User: Which surface of the target does this nanobody cover? The target is a putative redox-active protein (C_GCAxxG_C_C) from an unclassified Butyrivibrio.

Target sequence: MNEMEKIARENHRNGNNCSASLAMAFAEKLGVTPEKAKKSVPAPRSIDGKCGGYLSVVAMFEKLGMDKVGEYEKMFLEKNGSLYCKELIASRAGTGRTCNDIVGEAAAMLDELMKNS

Starting nanobody: EVQLVESGGGLVQAGGSLRLSCAASGSYTRPGSSRWYRQAPGKQRELVASIFSSGKLLYVDSVKGRFTISRDNAENTLYLQMNSLKPEDTAVYYCWDLDLSDPPTVYWGQGTQVTVSS

Modelled complex:
Amino acid sequence: MNEMEKIARENHRNGNNCSASLAMAFAEKLGVTPEKAKKSVPAPRSIDGKCGGYLSVVAMFEKLGMDKVGEYEKMFLEKNGSLYCKELIASRAGTGRTCNDIVGEAAAMLDELMKNS
Amino acid sequence: EVQLVESGGGLVQAGGSLRLSCAASGSYTRPGSSRWYRQAPGKQRELVASIFSSGKLLYVDSVKGRFTISRDNAENTLYLQMNSLKPEDTAVYYCWDLDLSDPPTVYWGQGTQVTVSS
């Protein structure tokens, strides 16, 4: 398992929402504390009902000045089938995949895209 | 622009079989994953099965062992073979295709009704 994925999944298991979990995991790469990182990203559903695993990563690429949002969106849609929380929650029932999996997979995708810049 | 056209829905007795087809009317820039969803009356739309661009398959627990998703890339057609049908499978079934264009584009079919009688 990717190290950033492990960290983000643990943050989520400790009670942080999807956006906070990802932002805290990548705080060092953002050059800020985990507390500042989680306040710096959109909360889940805060923009058009979209998933925190999408919104937070987009915000982080924008903060880093990296032109990776389009690539991330493709990867997210391929893996998850939607950007929207309601659709993601409903469609994951009975698949064995949870919101923790969305967080972990988002962390792995973000880490990979940062390395390939 | 691509249009998705479903066929193969209908009325069937419990224990019966149906094969759904979803034909794409055009070409994708870069084909991604394909999926079947369903929506029963008064319920939220739910995933049924996915076929990822890697070839990996995913099924919801309620259909595992009974349904098979497949894709014919030469015919640009997605299939759902539904065996051992139950009244609980009654729903409108939708196909879903991802084109990995810039920006990525999701296509939905209009849906086909599947009704399973006891």
């Amino acid at each position: 398992m990717n190290e950033m994925e492990k960290i983000a999944r643990e943050n989520h298991r400790n009670g942080n929402n999807c956006s906070a979990s990802l932002a805290m995991a990548f705080a060092e790469k953002l050059g800020v504390t985990p507390e500042k990182a989680k306040k710096s990203v959109p909360a889940p559903r805060s923009i058009d009902g979209k998933c925190g695993g999408y919104l937070s990563v987009v915000a982080m690429f924008e903060k880093l000045g990296m032109d990776k949002v389009g690539e991330y969106e493709k990867m997210f849609l391929e893996k998850n089938g939607s950007l929207y929380c309601k659709e993601l929650i409903a469609s994951r029932a009975g698949t064995g995949r949870t919101c923790n999996d969305i967080v972990g997979e988002a962390a792995a995708m973000l880490d990979e895209l940062m390395k390939n810049s | 622009e691509v249009q998705l056209v479903e066929s193969g829905g209908g009325l069937v007795q419990a224990g019966g079989s149906l094969r759904l087809s979803c034909a794409a009317s055009g070409s994708y820039t870069r084909p991604g994953s394909s999926r079947w969803y369903r929506q029963a009356p008064g319920k939220q739309r739910e995933l049924v099965a996915s076929i990822f661009s890697s070839g990996k398959l995913l099924y919801v627990d309620s259909v595992k062992g009974r349904f098979t998703i497949s894709r014919d890339n030469a015919e640009n057609t997605l299939y759902l073979q539904m065996n051992s049908l139950k009244p609980e499978d009654t729903a409108v079934y939708y196909c879903w295709d991802l084109d990995l264009s810039d920006p990525p584009t999701v296509y939905w079919g209009q849906g086909t009704q599947v009704t399973v009688s006891s």

Model: It covers a helical stretch of the target from E73 to N80, the loop at G81, and a second patch around S91 and G94. CDR1, CDR2 and CDR3 meet the first region, while framework residues reach the second. Numbering is sequential along each chain, with no antibody scheme. All structures and binding outcomes here are computed, not measured.

User: Each design edits the nanobody's best version so far, the parent. What does L58I+S101A do?

Model: L58 in CDR2 grazes the target's T95, and S101 in CDR3 grazes its K74. The pair is predicted to be strongly deleterious. No reliable pose emerges, and such faint contacts don't explain the loss.

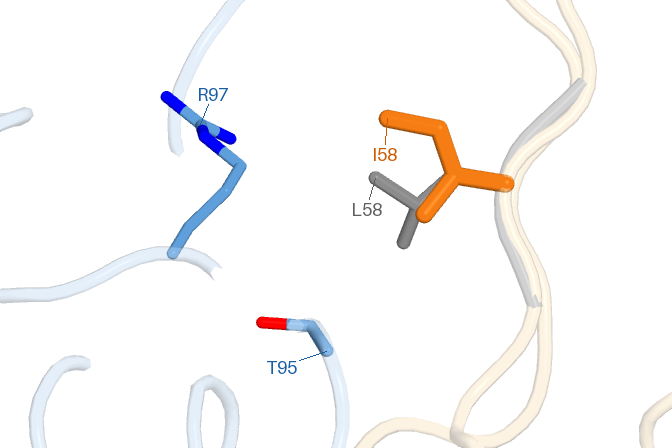
L58I near the target's T95 and R97, overlaid on the parent's pose, with the old side chain gray, the new one orange and target residues blue. Here and below, any dashes link polar atoms that lie close in one sampled model; a bond that most other predictions lack is treated as absent in the text.

User: And G32F+S101T?

Model: G32 in CDR1 brushes the target's E78, as S101 does K74. A much weaker binder is expected, with no dependable placement. A ring replacing glycine may strain the loop, though the threonine could also matter.

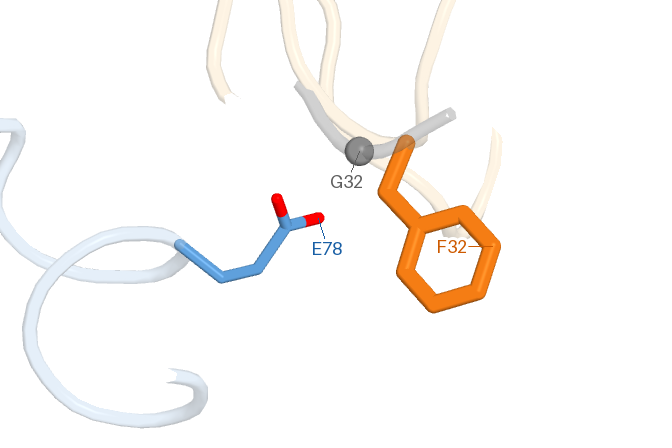
G32F beside the target's E78.

User: What about S33E+L100F?

Model: S33 in CDR1 hydrogen-bonds to both the side chain and backbone of the target's E78, and L100 in CDR3 rests against K74. These edits are predicted to be highly deleterious, leaving the pose uncertain. Glutamate could repel E78, and phenylalanine may fit poorly where leucine sits.

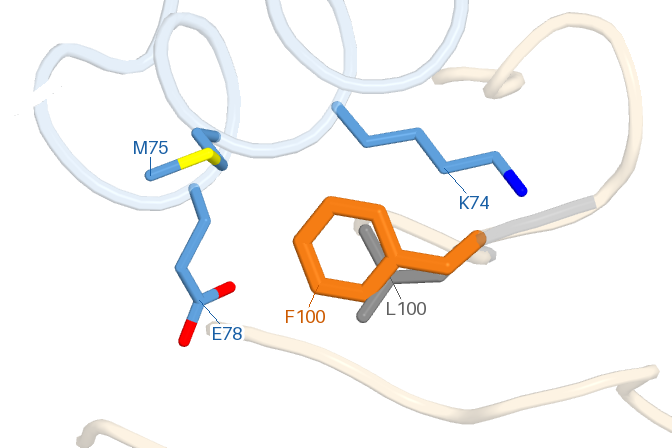
L100F with the target's K74, M75 and E78.

User: How does S33V+L58E fare?

Model: It alters the serine bonded to the target's E78 and the leucine skimming T95. The design is expected to bind far more weakly and has no convincing pose. Valine lacks a hydroxyl for hydrogen bonding, which is one possible cause.

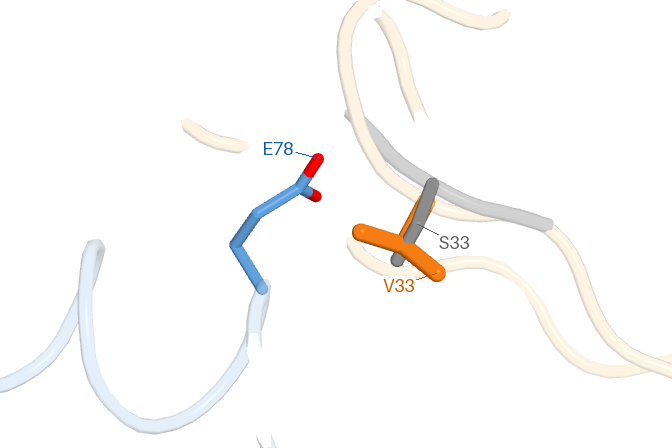
S33V next to the target's E78.

User: Suppose the edits are S33G+D102N.

Model: S33 holds the target's E78, while D102 in CDR3 forms a salt bridge with its K74. The predicted effect is severely deleterious. The complex is unresolved, plausibly because a hydroxyl and a pairing charge disappear together.

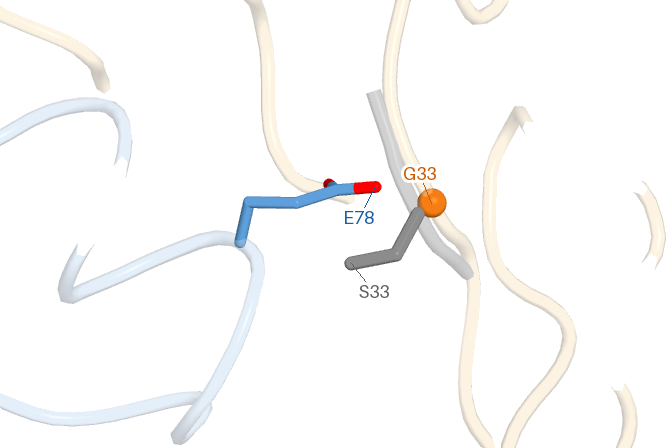
S33G and the target's E78.

User: What happens with W96T+P104R?

Model: Both lie in CDR3, W96 against the target's G81 and P104 against E73, K74 and L77. Expect a much weaker binder, without a trustworthy pose. Threonine offers little of the ring's surface, and arginine may loosen a loop that proline stiffens.

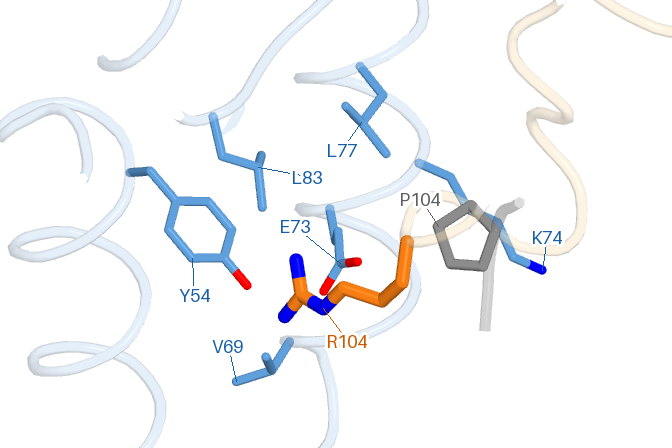
P104R among target residues including E73, K74 and L77.

User: And L58E+S101Y?

Model: The old residues only glance off the target's T95 and K74. This combination is predicted to be strongly deleterious. No binding mode is clear, and the contacts offer no explanation.

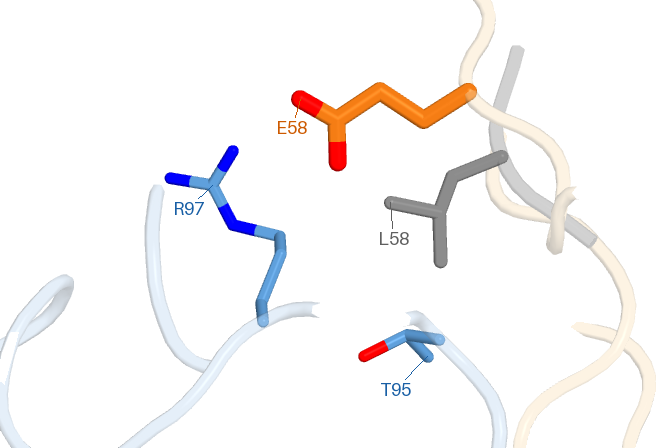
L58E near the target's T95 and R97.

User: What about F52A+L98I?

Model: F52 in CDR2 leans on the target's K79, and L98 in CDR3 on L77 and E78. Far weaker binding is expected, with the docking in doubt. Charged residues have nonpolar stems that can be covered, and removing a ring or moving a branch may spoil that fit.

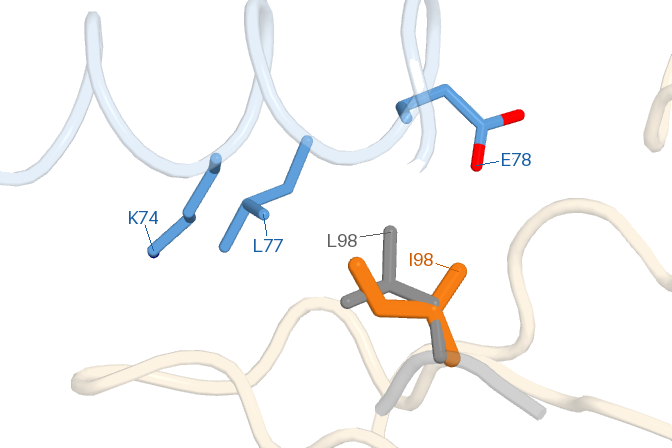
L98I with the target's K74, L77 and E78.

User: How about D102G+V106A?

Model: D102 pairs with the target's K74, and V106 in CDR3 lightly meets L77. The result is predicted to be very deleterious, and no firm pose appears. Losing the salt bridge is a likely contributor, although neither edit is isolated.

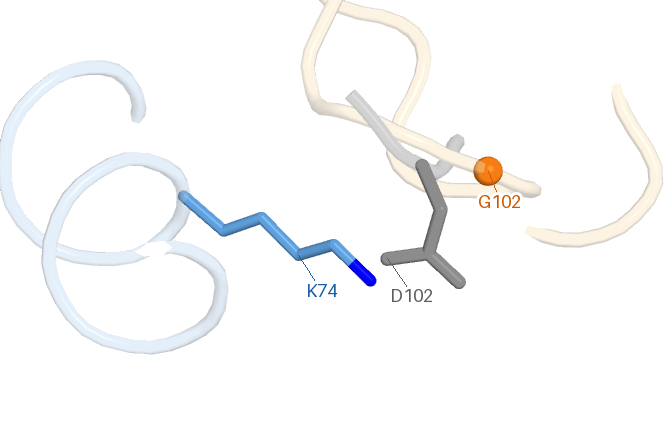
D102G opposite the target's K74.

User: What does W96M+S101D give?

Model: W96 covers the target's G81, and S101 sits at the edge of K74. The design is expected to be a far weaker binder. Its placement is unreliable, perhaps because flexible methionine cannot replace a flat ring against glycine's exposed backbone.

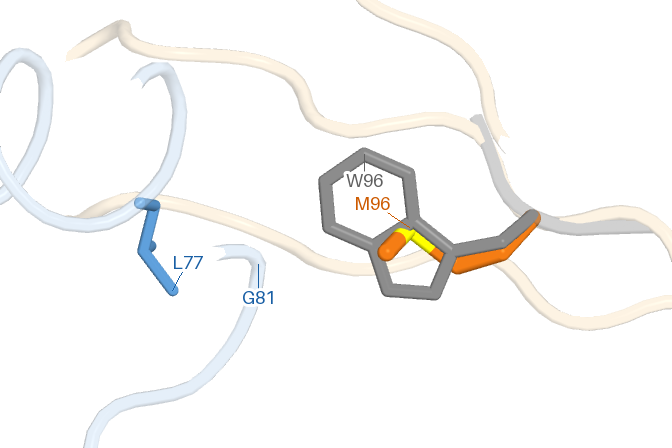
W96M near the target's L77 and G81.

User: And S33N+L58I?

Model: S33 bonds to the target's E78, and L58 skims T95. Predictions make this strongly deleterious, with no settled pose. Asparagine can hydrogen-bond but may be too long here, though L58I clouds that reading.

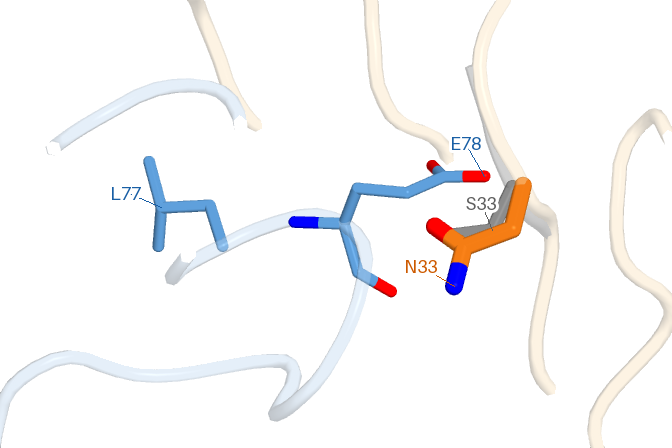
S33N beside the target's L77 and E78.

User: What of L58Q+L100E?

Model: L58 has its slight contact with the target's T95, and L100 lies along K74. A much weaker binder is expected, and no credible complex forms. Glutamate might seem suited to lysine, but this position may need nonpolar contact with the lysine's stem.

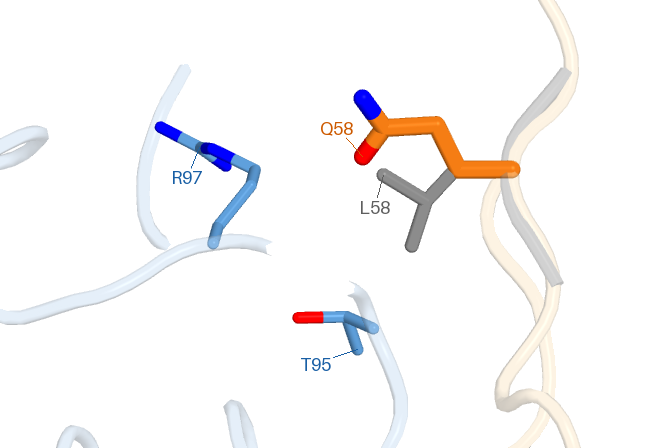
L58Q near the target's T95 and R97.

User: How does F52Y+D102W do?

Model: F52 presses on the target's K79, and D102 pairs with K74. The edits are predicted to be heavily deleterious, with an undetermined pose. Tryptophan cannot keep the salt bridge, so the modest tyrosine edit need not be the cause.

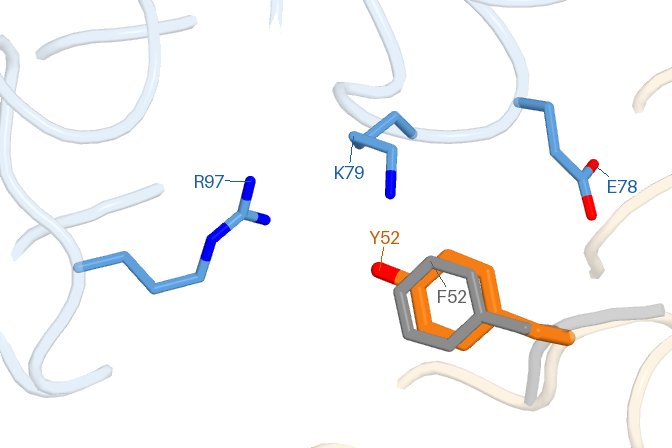
F52Y with the target's E78, K79 and R97.

User: And R35Y+S101A?

Model: R35 in CDR1 hydrogen-bonds to the backbone of the target's E78 and K79, while S101 grazes K74. Binding is expected to be much weaker, with no reliable arrangement. Tyrosine probably cannot match arginine's several donors for backbone carbonyls.

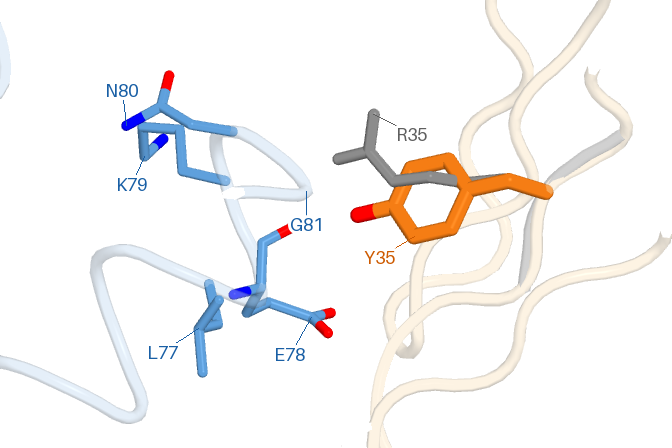
R35Y beside the target's stretch from L77 to G81.

User: What about S53K+S54D?

Model: In CDR2, S53 hydrogen-bonds to the target's E78 through both backbone and side chain, and S54 has no lasting target contact. The pair is predicted to be beneficial and becomes the parent. K53 keeps only the backbone bond, and D54 still makes no steady contact. A positive charge near E78 might help, but no salt bridge appears, so the contacts leave the gain unexplained.

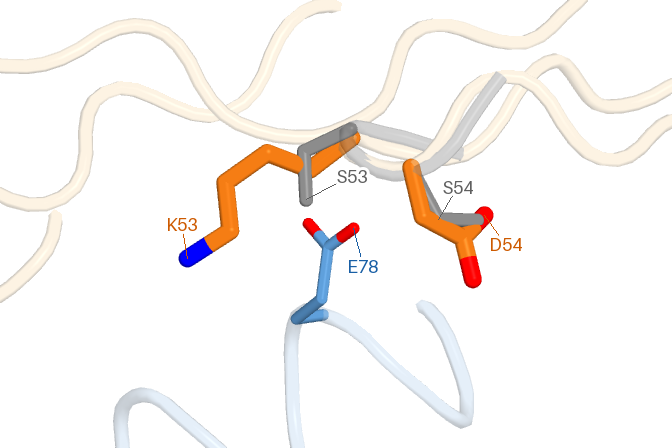
S53K+S54D with the target's E78.

User: From that parent, what does K53Q+W96Y do?

Model: K53 bonds through its backbone to the target's E78, and W96 lies on G81. This is expected to be a far weaker binder, lacking a dependable pose. Losing the positive charge might matter, but the two edits cannot be separated here.

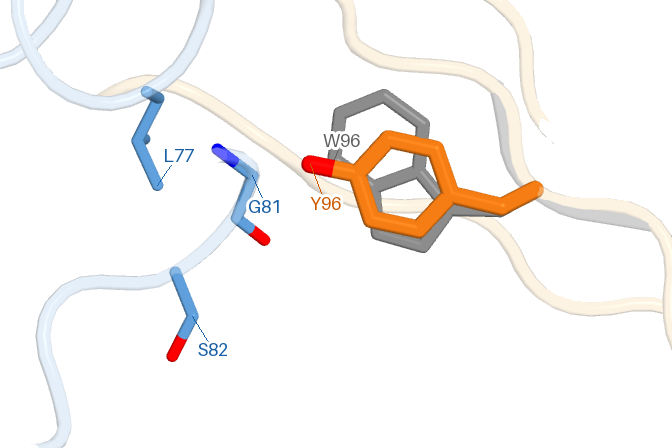
W96Y near the target's L77, G81 and S82.

User: And K53S+L100Y?

Model: K53 has that backbone bond to the target's E78, and L100 rests on K74. The change is predicted to be strongly deleterious, with no clear pose. Serine at 53 is compatible with the starting complex, so the bulky tyrosine is a suspect, though serine now sits beside D54.

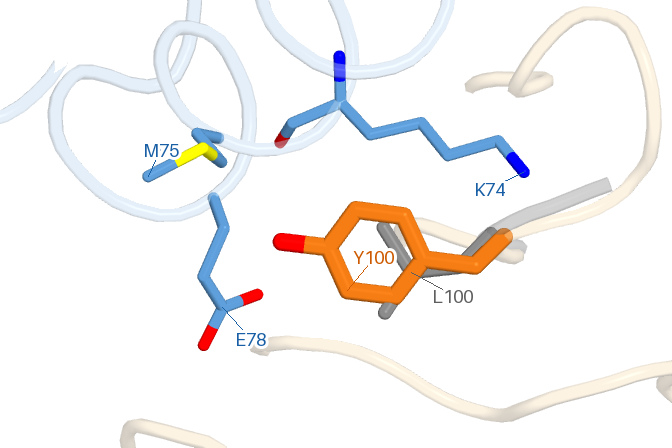
L100Y with the target's K74, M75 and E78.

User: How does L58E+W96Y fare?

Model: In this parent, L58 brushes the target's R97 and W96 covers G81. The design is expected to be a stronger binder, and both edits carry forward. Y96 still lies on G81 and adds a hydrogen bond to its backbone, while E58 lightly touches T95 and R97. The nanobody's F52 gains contact with E78, and V60 with G94. R35 loses its bond to K79's backbone, and D61 its packing on G94.

The new hydrogen bond and an acid near R97 may both help. Yet each edit also appears in much weaker predicted binders, so their value seems to depend on the accompanying residues.

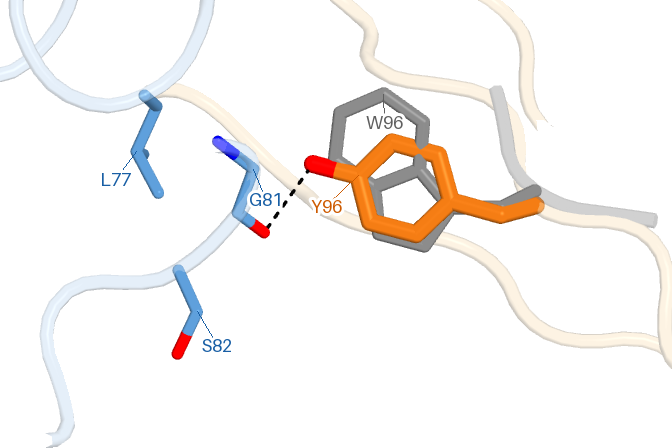
W96Y with the target's L77, G81 and S82.

User: What about L100K+S101Y?

Model: L100 lies against the target's K74, which S101 just reaches. These edits are predicted to be severely deleterious, leaving no trustworthy pose and the parent unchanged. Lysine could repel K74 as well as giving up leucine's nonpolar fit.

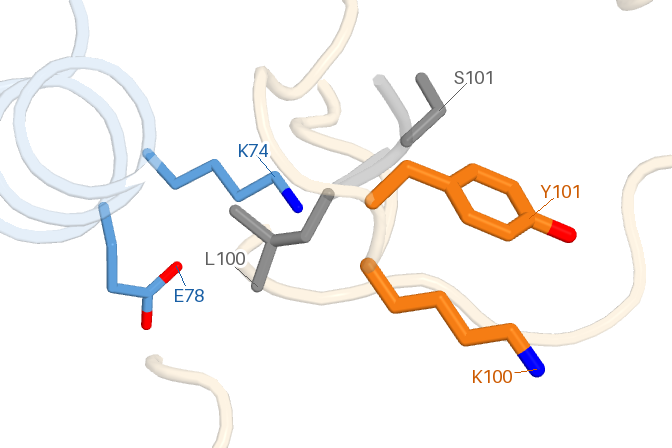
L100K+S101Y near the target's K74 and E78.

User: Which design is best overall?

Model: The one carrying S53K+S54D+L58E+W96Y. It is expected to be a much stronger binder than the start, with moderate confidence in the modelled interface.

Final sequence: EVQLVESGGGLVQAGGSLRLSCAASGSYTRPGSSRWYRQAPGKQRELVASIFKDGKLEYVDSVKGRFTISRDNAENTLYLQMNSLKPEDTAVYYCYDLDLSDPPTVYWGQGTQVTVSS

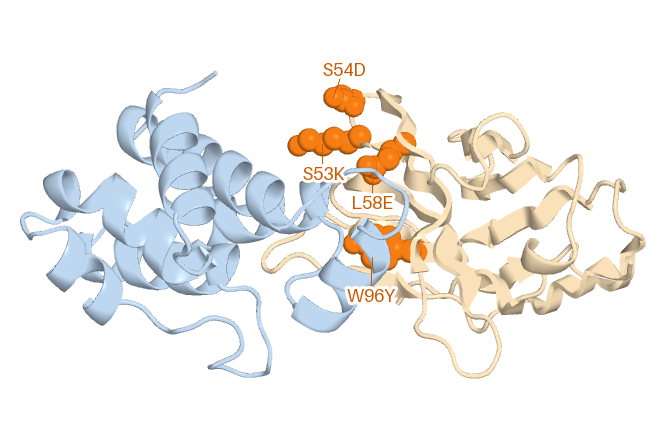
The whole final complex, with the target pale blue, the nanobody pale orange and side chains differing from the start as orange spheres.

User: So what does this target want from a binder?

Model: The predictions favor surrounding the target's E78 with hydrogen bonds, from a small hydroxyl at nanobody position 33, arginine at 35 and the backbone at 53. Nonpolar F52 and L98 cover the target's L77 to K79. Its K74 takes an acid at 102, flanked by leucine at 100 and proline at 104, and its G81 suits a ring at 96, with tyrosine adding a hydrogen bond. Framework residues complete the interface, with Q44 on the target's K86, L47 on S91, and V60 and D61 at G94.

Lysine at 53 with aspartate at 54 is favored as a pair, as is glutamate at 58 with tyrosine at 96 in that background. The predictions argue against replacing S33 or R35, removing the acid at 102, putting charges or rings at 100, or losing the rings at 52 and 96. Even lightly engaged S101 is changed only in much weaker predicted binders. Because every design pairs two edits, these preferences for single positions remain inferences.